# Fitting a minibinder to a nucleoside 2-deoxyribosyltransferase-like protein

A phenylalanine near the target's C terminus meets a valine and two phenylalanines from one helix of the starting binder. The target is a nucleoside 2-deoxyribosyltransferase-like protein from Bacteroidota, and its partner is an 80-residue minibinder. All structures and binding effects here are computed, not measured.

Target sequence: MKTKIYLAGGFKGGWHDIVIEKLGSDFICFNPQKHDLNDVEKYTSWDLYHVEKCDILFGYMSRDNPSGYGLALEIGYAKAMNKLIILVDERSEHDEVFKRYFSICQESANVAFDTLDEAIGYVKSFVI

Starting binder: SLSREDRAFLLRRLLANAREAVRRAFADPELARRIRFRSGGAGGDPDASPEEKMERNVRQFFQNFLRREDIDESLLRRLR

This is the structural model for those sequences.
Amino acid sequence: MKTKIYLAGGFKGGWHDIVIEKLGSDFICFNPQKHDLNDVEKYTSWDLYHVEKCDILFGYMSRDNPSGYGLALEIGYAKAMNKLIILVDERSEHDEVFKRYFSICQESANVAFDTLDEAIGYVKSFVI
Amino acid sequence: SLSREDRAFLLRRLLANAREAVRRAFADPELARRIRFRSGGAGGDPDASPEEKMERNVRQFFQNFLRREDIDESLLRRLR
Repeated sequence: MKTKIYLAGGFKGGWHDIVIEKLGSDFICFNPQKHDLNDVEKYTSWDLYHVEKCDILFGYMSRDNPSGYGLALEIGYAKAMNKLIILVDERSEHDEVFKRYFSICQESANVAFDTLDEAIGYVKSFVI
Repeated sequence: SLSREDRAFLLRRLLANAREAVRRAFADPELARRIRFRSGGAGGDPDASPEEKMERNVRQFFQNFLRREDIDESLLRRLR
């Protein structure tokens, strides 16, 4: 019986694999980067299904993410389902337009961190 | 399936374990100052302390976790 984590955010930088490695086998991670689905209907269904099935949405707003629309959708869905939402926002400090338009995502989260490592440390408190 | 009494026991045990783990994490005062807890949605208290907001998050998590379809007596045996 393990905590299930949906890893929400852009695919650049290899951060999904880093988070999975640092959390280790005590957690189950749903990694949308791994489903290798190219059809928008299929990967939308996969992503939203796993947001529904997770215990934690772990959201990463990296500096290099060219968009945020998919992440914002997933945060809203997770919020409606009362999931624990943990965000790492490394982009708002460097992008005032993003900060302005995505502040609702920040306020919708349960907790926010400045770095991945800090958020990973907090997630480890939810081991079963 | 698990009884209401068993679920209440599991919640108490899981909350106790998680509170200890979070207290350990908050022992780093630099990290504790950077954590930004939110209180959005109905029932949130924006004036609550960071620790009170954290306690609410932990309770919300384990209440939802214990509603999972795959929760069974193996968890109860492990935590007793």

Each variant adds mutations to the best binder so far, called the template.

## 1. L79Y

Binder Leu79, in helix 4, has no lasting hold on the target. True or false: L79Y would outperform the template.

Prediction: False, the two would tie. Tyr79 reaches target Ile128, but this contact between chain ends apparently adds little. Leucine stays.

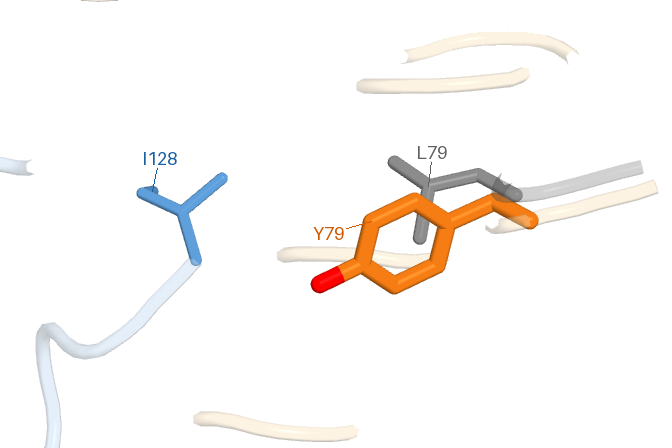
L79Y is shown beside target Ile128, with the old side chain gray, the new one orange and the target blue. Only one of the repeated predictions is pictured each time, with dashes for its possible hydrogen bonds; some don't hold up in repeat predictions, and the text doesn't count them.

## 2. R36M and D70Y

In the binder's loops, Arg36 pairs backbones with target Ala112 and salt-bridges target Asp114, while Asp70 touches target Met1 and salt-bridges target Lys4. Is binding better after R36M and D70Y?

Prediction: No, it is far worse. The backbone bond survives, but both salt bridges vanish and Tyr70 only grazes Met1. The combined loss, or a poorly accommodated ring, may be responsible. Neither mutation is kept.

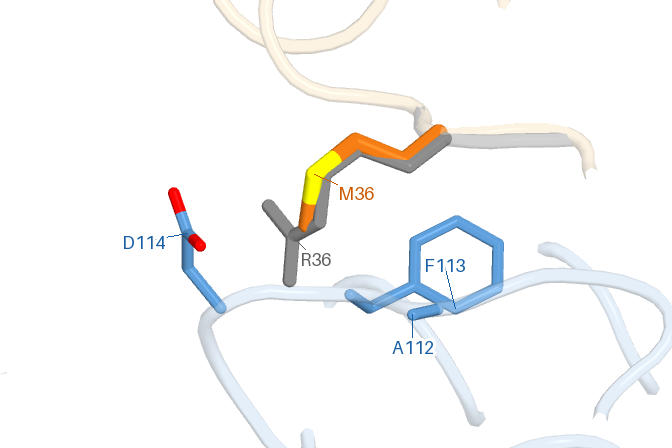
R36M is shown with target Ala112, Phe113 and Asp114.

## 3. F62Y and D70W

Binder Phe62, in helix 3, rests against target Phe126 and Ile128, and binder Asp70 meets target Met1 and Lys4. Would you estimate that F62Y with D70W strengthens, weakens or preserves binding?

Prediction: Weakens it greatly. Tyr62 leaves Phe126 and only brushes target Val127 and Ile128, while Trp70 keeps Met1 without the salt bridge. A hydroxyl may suit the greasy patch poorly, though an aromatic at 70 is again a suspect. The template stands.

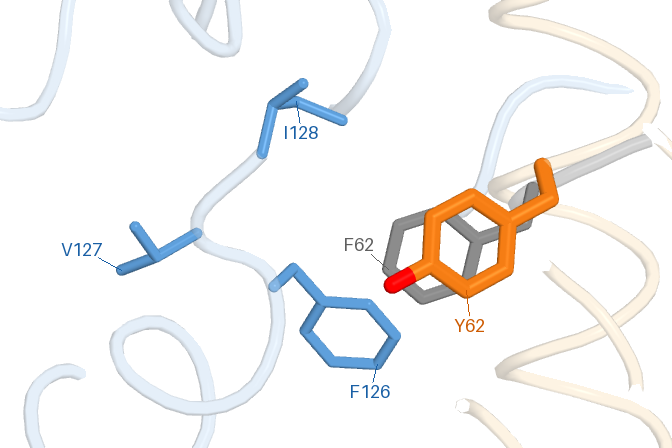
F62Y is shown with target Phe126, Val127 and Ile128.

## 4. F65L

Binder Phe65, in helix 3, touches both ends of the target chain, Met1 and Ile128. Does F65L leave affinity intact?

Prediction: Yes, affinity is intact. Leucine reaches both partners, suggesting that a hydrophobic side chain suffices without a ring. With no clear gain, phenylalanine stays.

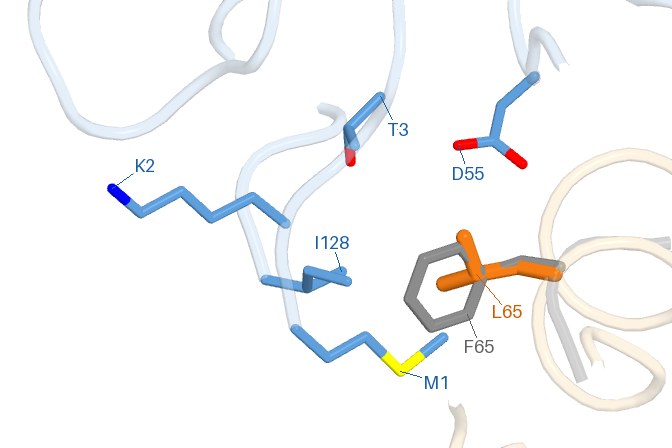
F65L is shown with target residues including Met1 and Ile128.

## 5. F61I and F62M

In helix 3, binder Phe61 nestles among target Thr3, Asp55, Ile56, Leu84 and Phe126, while binder Phe62 covers target Phe126 and Ile128. True or false: F61I with F62M would beat the template.

Prediction: False, it would underperform. Ile61 loses Thr3 and Asp55, and Met62 merely skims Phe126. The two rings probably fill this surface more completely, and both remain.

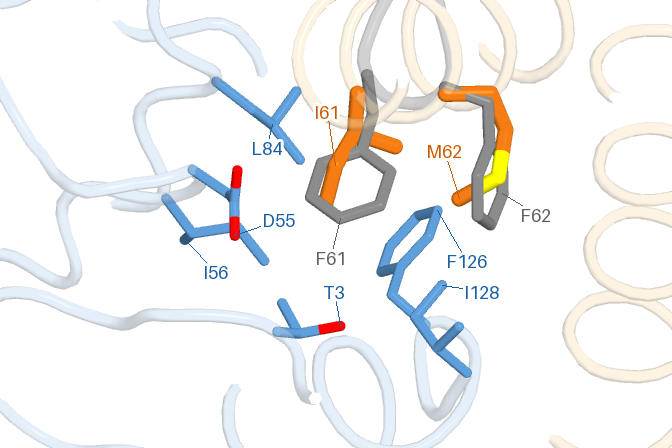
F61I and F62M are shown with target Thr3, Asp55, Ile56, Leu84, Phe126 and Ile128.

## 6. R36I

The binder's loop residue Arg36 lies against target Ala112, bonds to its backbone and salt-bridges target Asp114. Is binding better after R36I, or not?

Prediction: Not better, essentially unchanged. Ile36 retains only the backbone hydrogen bond, so this salt bridge seems dispensable by itself. That points to position 70, or the combination, in variant 2. Arginine stays.

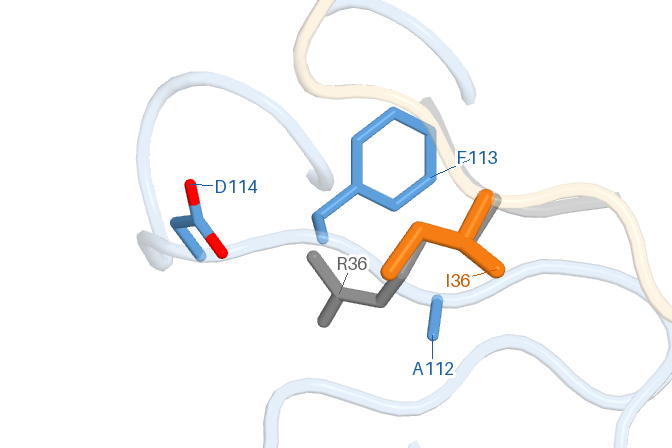
R36I is shown with target Ala112, Phe113 and Asp114.

## 7. A21R

Binder Ala21, in helix 1, touches target Ser125. What is your best estimate: does A21R strengthen, weaken or preserve binding?

Prediction: Strengthens, by this estimate. Arg21 keeps Ser125 and extends to target Val127, so its length probably lets it cover more of the target's tail. A21R joins the template.

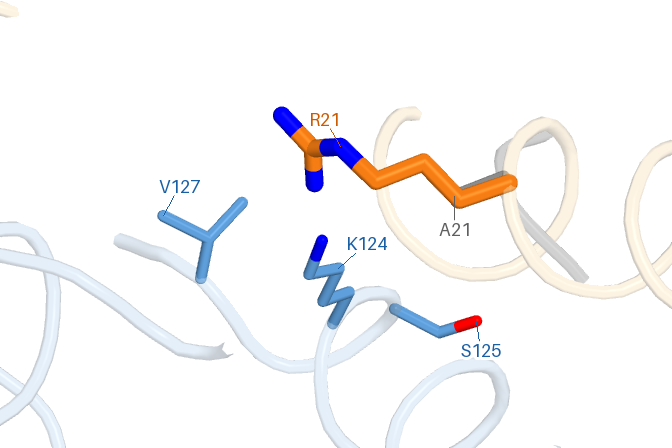
A21R is shown with target Lys124, Ser125 and Val127.

## 8. R38H and R68D

In the binder's loops, Arg38 salt-bridges target Glu107, while Arg68 salt-bridges target Asp55 and bonds to the backbone of target Lys2. Do R38H and R68D leave affinity intact?

Prediction: No, affinity drops. His38 trades its salt bridge for hydrogen bonds to target Gln106 and Glu107, and Asp68 disengages. Removing positive charge opposite two acidic residues is a plausible cause. Both mutations are dropped.

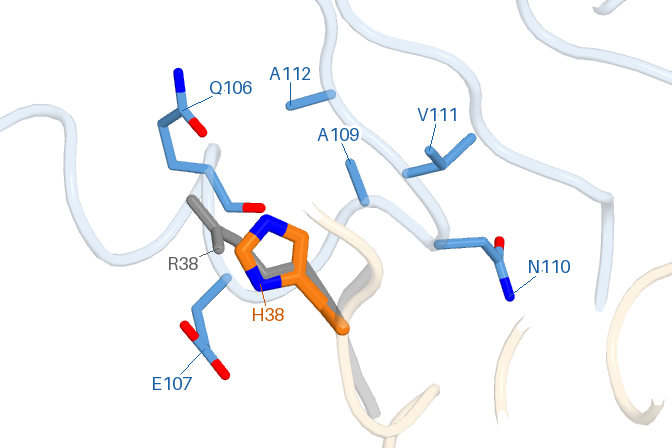
R38H is shown with target residues including Gln106, Glu107 and Asn110.

## 9. A25Y and R38K

Binder Ala25, in helix 1, scarcely reaches target Ser125. Binder Arg38 lies along target Glu107, Ala109 and Asn110. True or false: A25Y with R38K would outperform the template.

Prediction: True, it would. Tyr25 settles against target Gly121 and Tyr122 and hydrogen-bonds to the backbone of target Glu118. Lys38 preserves arginine's contacts, including the salt bridge. A ring plausibly suits the space over a glycine, although neither mutation is tested alone. Both carry forward.

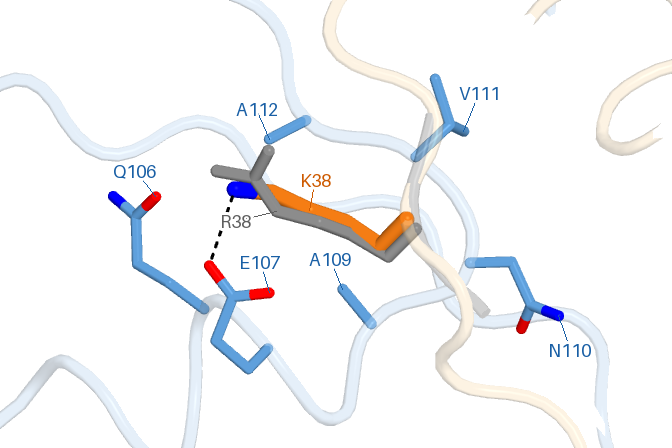
R38K is shown with target residues including Glu107, Ala109 and Asn110.

## 10. R21Y and R34H

Binder Arg21 touches target Ser125 and Val127, now also bonding to the latter's backbone. Binder Arg34, in helix 2, salt-bridges target Glu118. Is binding better after R21Y and R34H?

Prediction: No, it is worse. Tyr21 exchanges Val127 for target Lys124, and His34 touches Glu118 without a salt bridge. Binder Tyr25 also loses its hydrogen bond. Any of these losses could contribute, and both arginines stay.

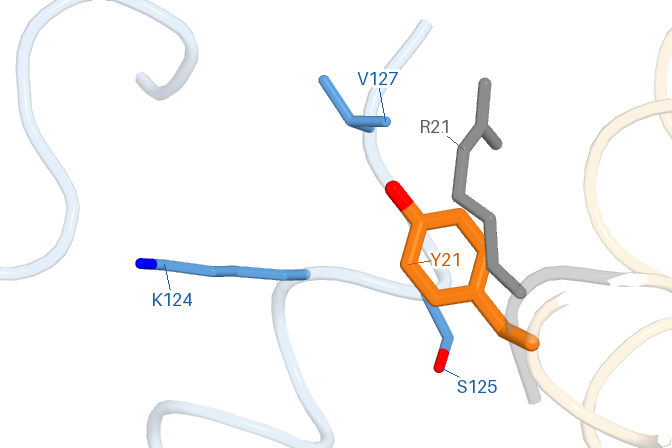
R21Y is shown with target Lys124, Ser125 and Val127.

## 11. N64R

Binder Asn64, in helix 3, hydrogen-bonds to the backbone of target Asn82. Would you expect N64R to strengthen, weaken or preserve binding?

Prediction: Preserves it. Arg64 bonds to the backbone of target Met81 instead and lies against target Lys83, where like charges may offset the added packing. The template is unchanged.

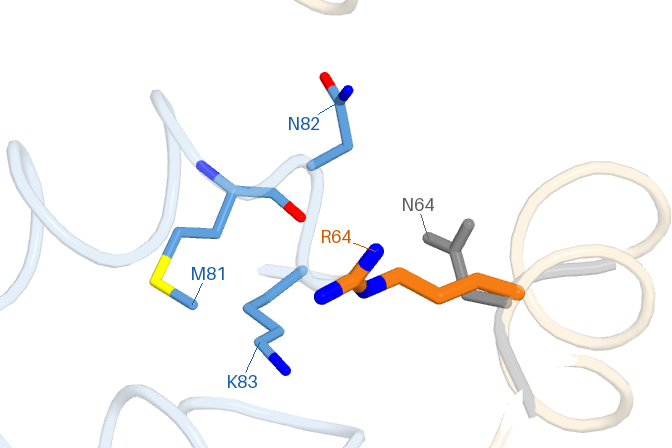
N64R is shown with target Met81, Asn82 and Lys83.

## 12. K38E and D70E

The binder's loop residues Lys38 and Asp70 salt-bridge target Glu107 and Lys4, respectively. Does affinity survive K38E with D70E intact?

Prediction: No, it falls. Glu70 keeps its bridge, whereas Glu38 loses its own and puts negative charge beside Glu107. Repulsion there is a likely explanation, though the pair leaves it unproven. Neither is adopted.

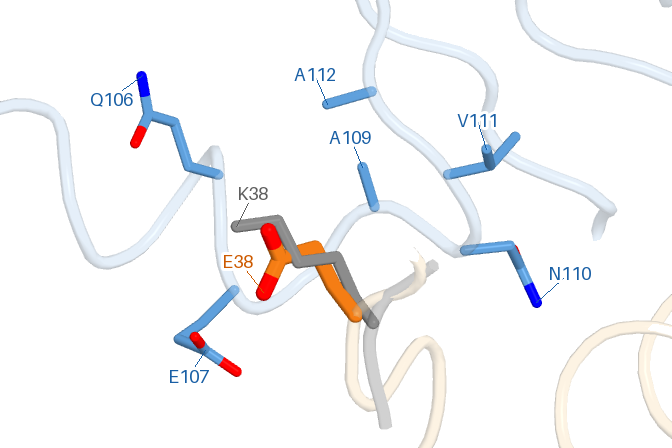
K38E is shown with target residues including Glu107, Ala109 and Asn110.

## 13. I71V and L79Y

Binder Ile71, in a loop, touches target Met1, while binder Leu79 has no stable partner. True or false: I71V with L79Y would bind better than the template.

Prediction: False, they would be about level. Val71 still meets Met1 and Tyr79 only grazes target Ile128, so the pair seems to offer little new packing. The template stands.

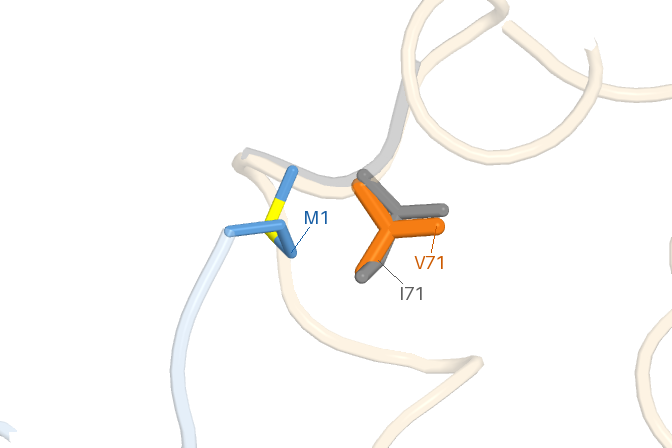
I71V is shown with target Met1.

## 14. R21F and I71L

Binder Arg21 engages target Ser125 and Val127, and binder Ile71 leans on target Met1. Is binding better after R21F and I71L, or not?

Prediction: Not better, but worse. Leu71 keeps Met1, but Phe21 loses both the packing and the hydrogen bond at Val127. As in variant 10, a ring may be a poor substitute for arginine's reach and hydrogen-bond donors, though neither variant isolates that change. Both mutations are discarded.

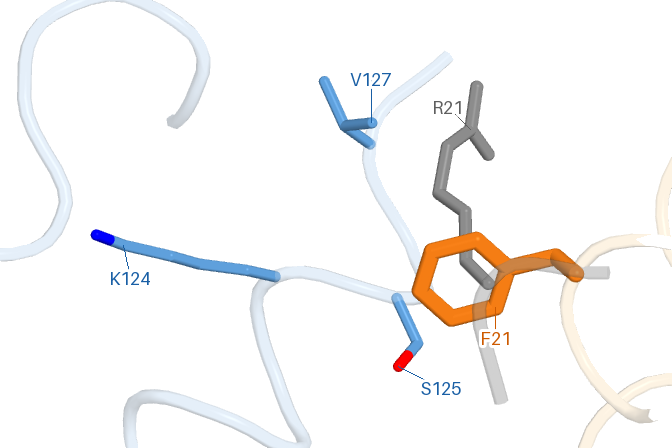
R21F is shown with target Lys124, Ser125 and Val127.

## 15. F37M

The binder's loop residue Phe37 sits against target Val111 and Tyr122. By your estimate, does F37M strengthen, weaken or preserve binding?

Prediction: Preserves it, by this estimate. Met37 gives up Tyr122 but holds Val111, which may be hydrophobic contact enough. Phenylalanine remains.

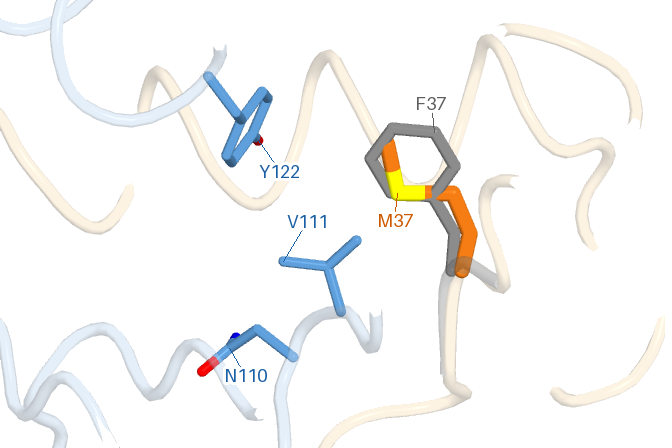
F37M is shown with target Asn110, Val111 and Tyr122.

## 16. F61W and R78V

Binder Phe61 occupies the patch around target Ile56, Leu84 and Phe126. Binder Arg78, in helix 4, touches target Ile128 and bonds to its backbone. Do F61W and R78V leave affinity intact?

Prediction: No, affinity drops sharply. Trp61 hydrogen-bonds to target Thr3 and reaches Ile128, but leaves target Asp55 and Leu84. Val78 hardly meets Ile128, and binder Asn57 loses target Asn110. The larger ring may unseat helix 3, although R78V could contribute. Neither is kept.

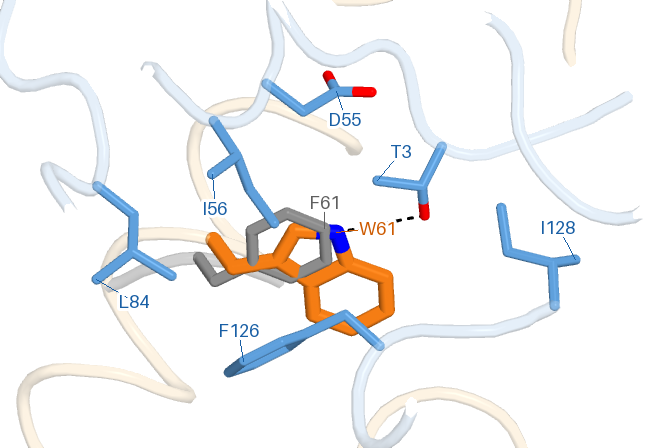
F61W is shown with target Thr3, Asp55, Ile56, Leu84, Phe126 and Ile128.

## 17. I35A and I71V

The binder's loop residues Ile35 and Ile71 rest on target Phe113 and Met1, respectively. True or false: I35A with I71V would outperform the template.

Prediction: True, it would outperform it. Both smaller residues keep their partners, while binder Asp70 loses Met1 and its salt bridge to target Lys4. These contacts do not explain the gain. Both mutations enter the template.

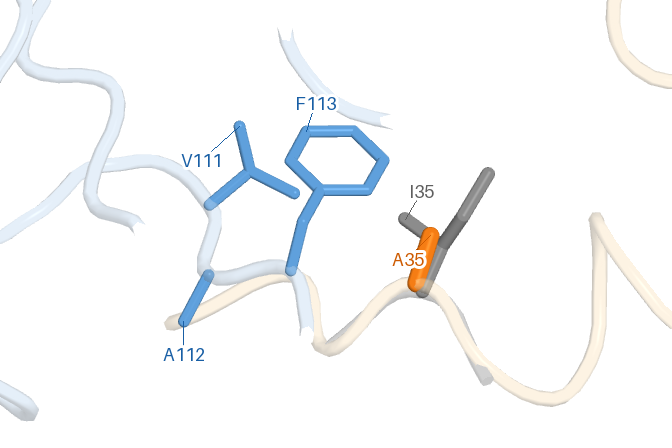
I35A is shown with target Val111, Ala112 and Phe113.

## 18. A18T and N64R

Binder Ala18, in helix 1, just brushes target Ser125, and binder Asn64 bonds to the backbone of target Asn82. Is binding better after A18T and N64R?

Prediction: No, about the same. Thr18 bonds to the backbone of Ser125 and touches target Phe126, while Arg64 again meets target Met81 and Lys83. Binder Gln60 loses its hydrogen bond to Asn82, perhaps cancelling the gains. The template stands.

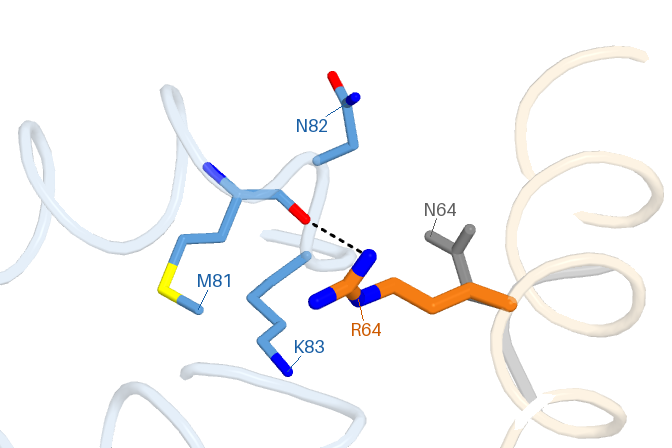
N64R is shown with target Met81, Asn82 and Lys83.

## 19. N57D and R78A

Binder Asn57, in helix 3, touches target Leu84 and hydrogen-bonds to target Asn110, while binder Arg78 holds target Ile128. Would you estimate that N57D with R78A strengthens, weakens or preserves binding?

Prediction: Preserves it. Asp57 reproduces asparagine's contacts, and Ala78 lets go of the target. Arg78 thus seems dispensable, casting more suspicion on tryptophan in variant 16. Neither mutation is adopted.

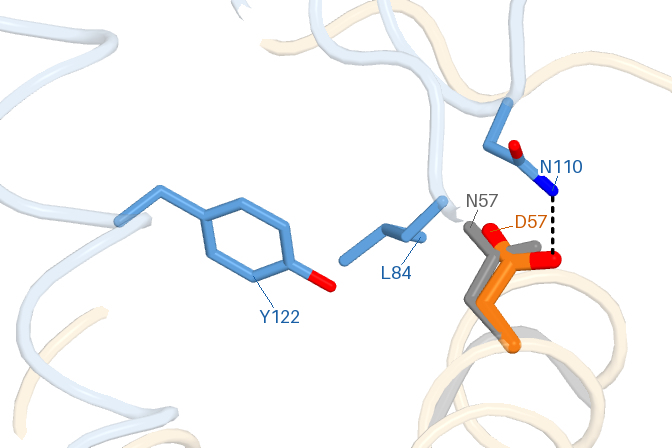
N57D is shown with target Leu84, Asn110 and Tyr122.

## What this target asks of a binder

The best design is variant 17, which carries A21R, A25Y, I35A, R38K and I71V. It is predicted to bind far better than the starting binder, and its interface is modelled with confidence.

Final binder: SLSREDRAFLLRRLLANARERVRRYFADPELARRARFKSGGAGGDPDASPEEKMERNVRQFFQNFLRREDVDESLLRRLR

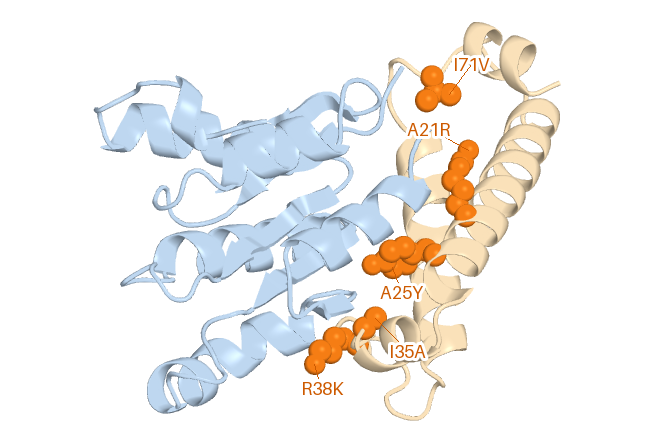
The final complex shows the target in pale blue and the binder in pale orange, with side chains that differ from the start as orange spheres.

The predictions favor a hydrophobic center on binder helix 3, with phenylalanines at 61 and 62 covering target Ile56, Leu84, Phe126 and Ile128. Nonpolar positions nearby are more forgiving: binder position 65 accepts leucine, and 37 accepts methionine.

Around that center, they favor arginine at binder position 21, reaching target Val127, and tyrosine at 25, over target Gly121 and Tyr122, introduced together with lysine at 38. Positive side chains at 38 and 68 appear to suit target Glu107 and Asp55, while the binder backbone at 36 and 38 pairs with target Ala112 and Asn110. Alanine at 35 with valine at 71 is also favored, for unclear reasons.

The predictions argue against replacing the central phenylalanines, putting aromatic rings at binder positions 21 or 70, or placing acids at 38 or 68, though each warning rests on paired mutations. Extra contacts at binder positions 18, 64 and 79 bring no clear predicted benefit, so touching more of this target is not enough by itself.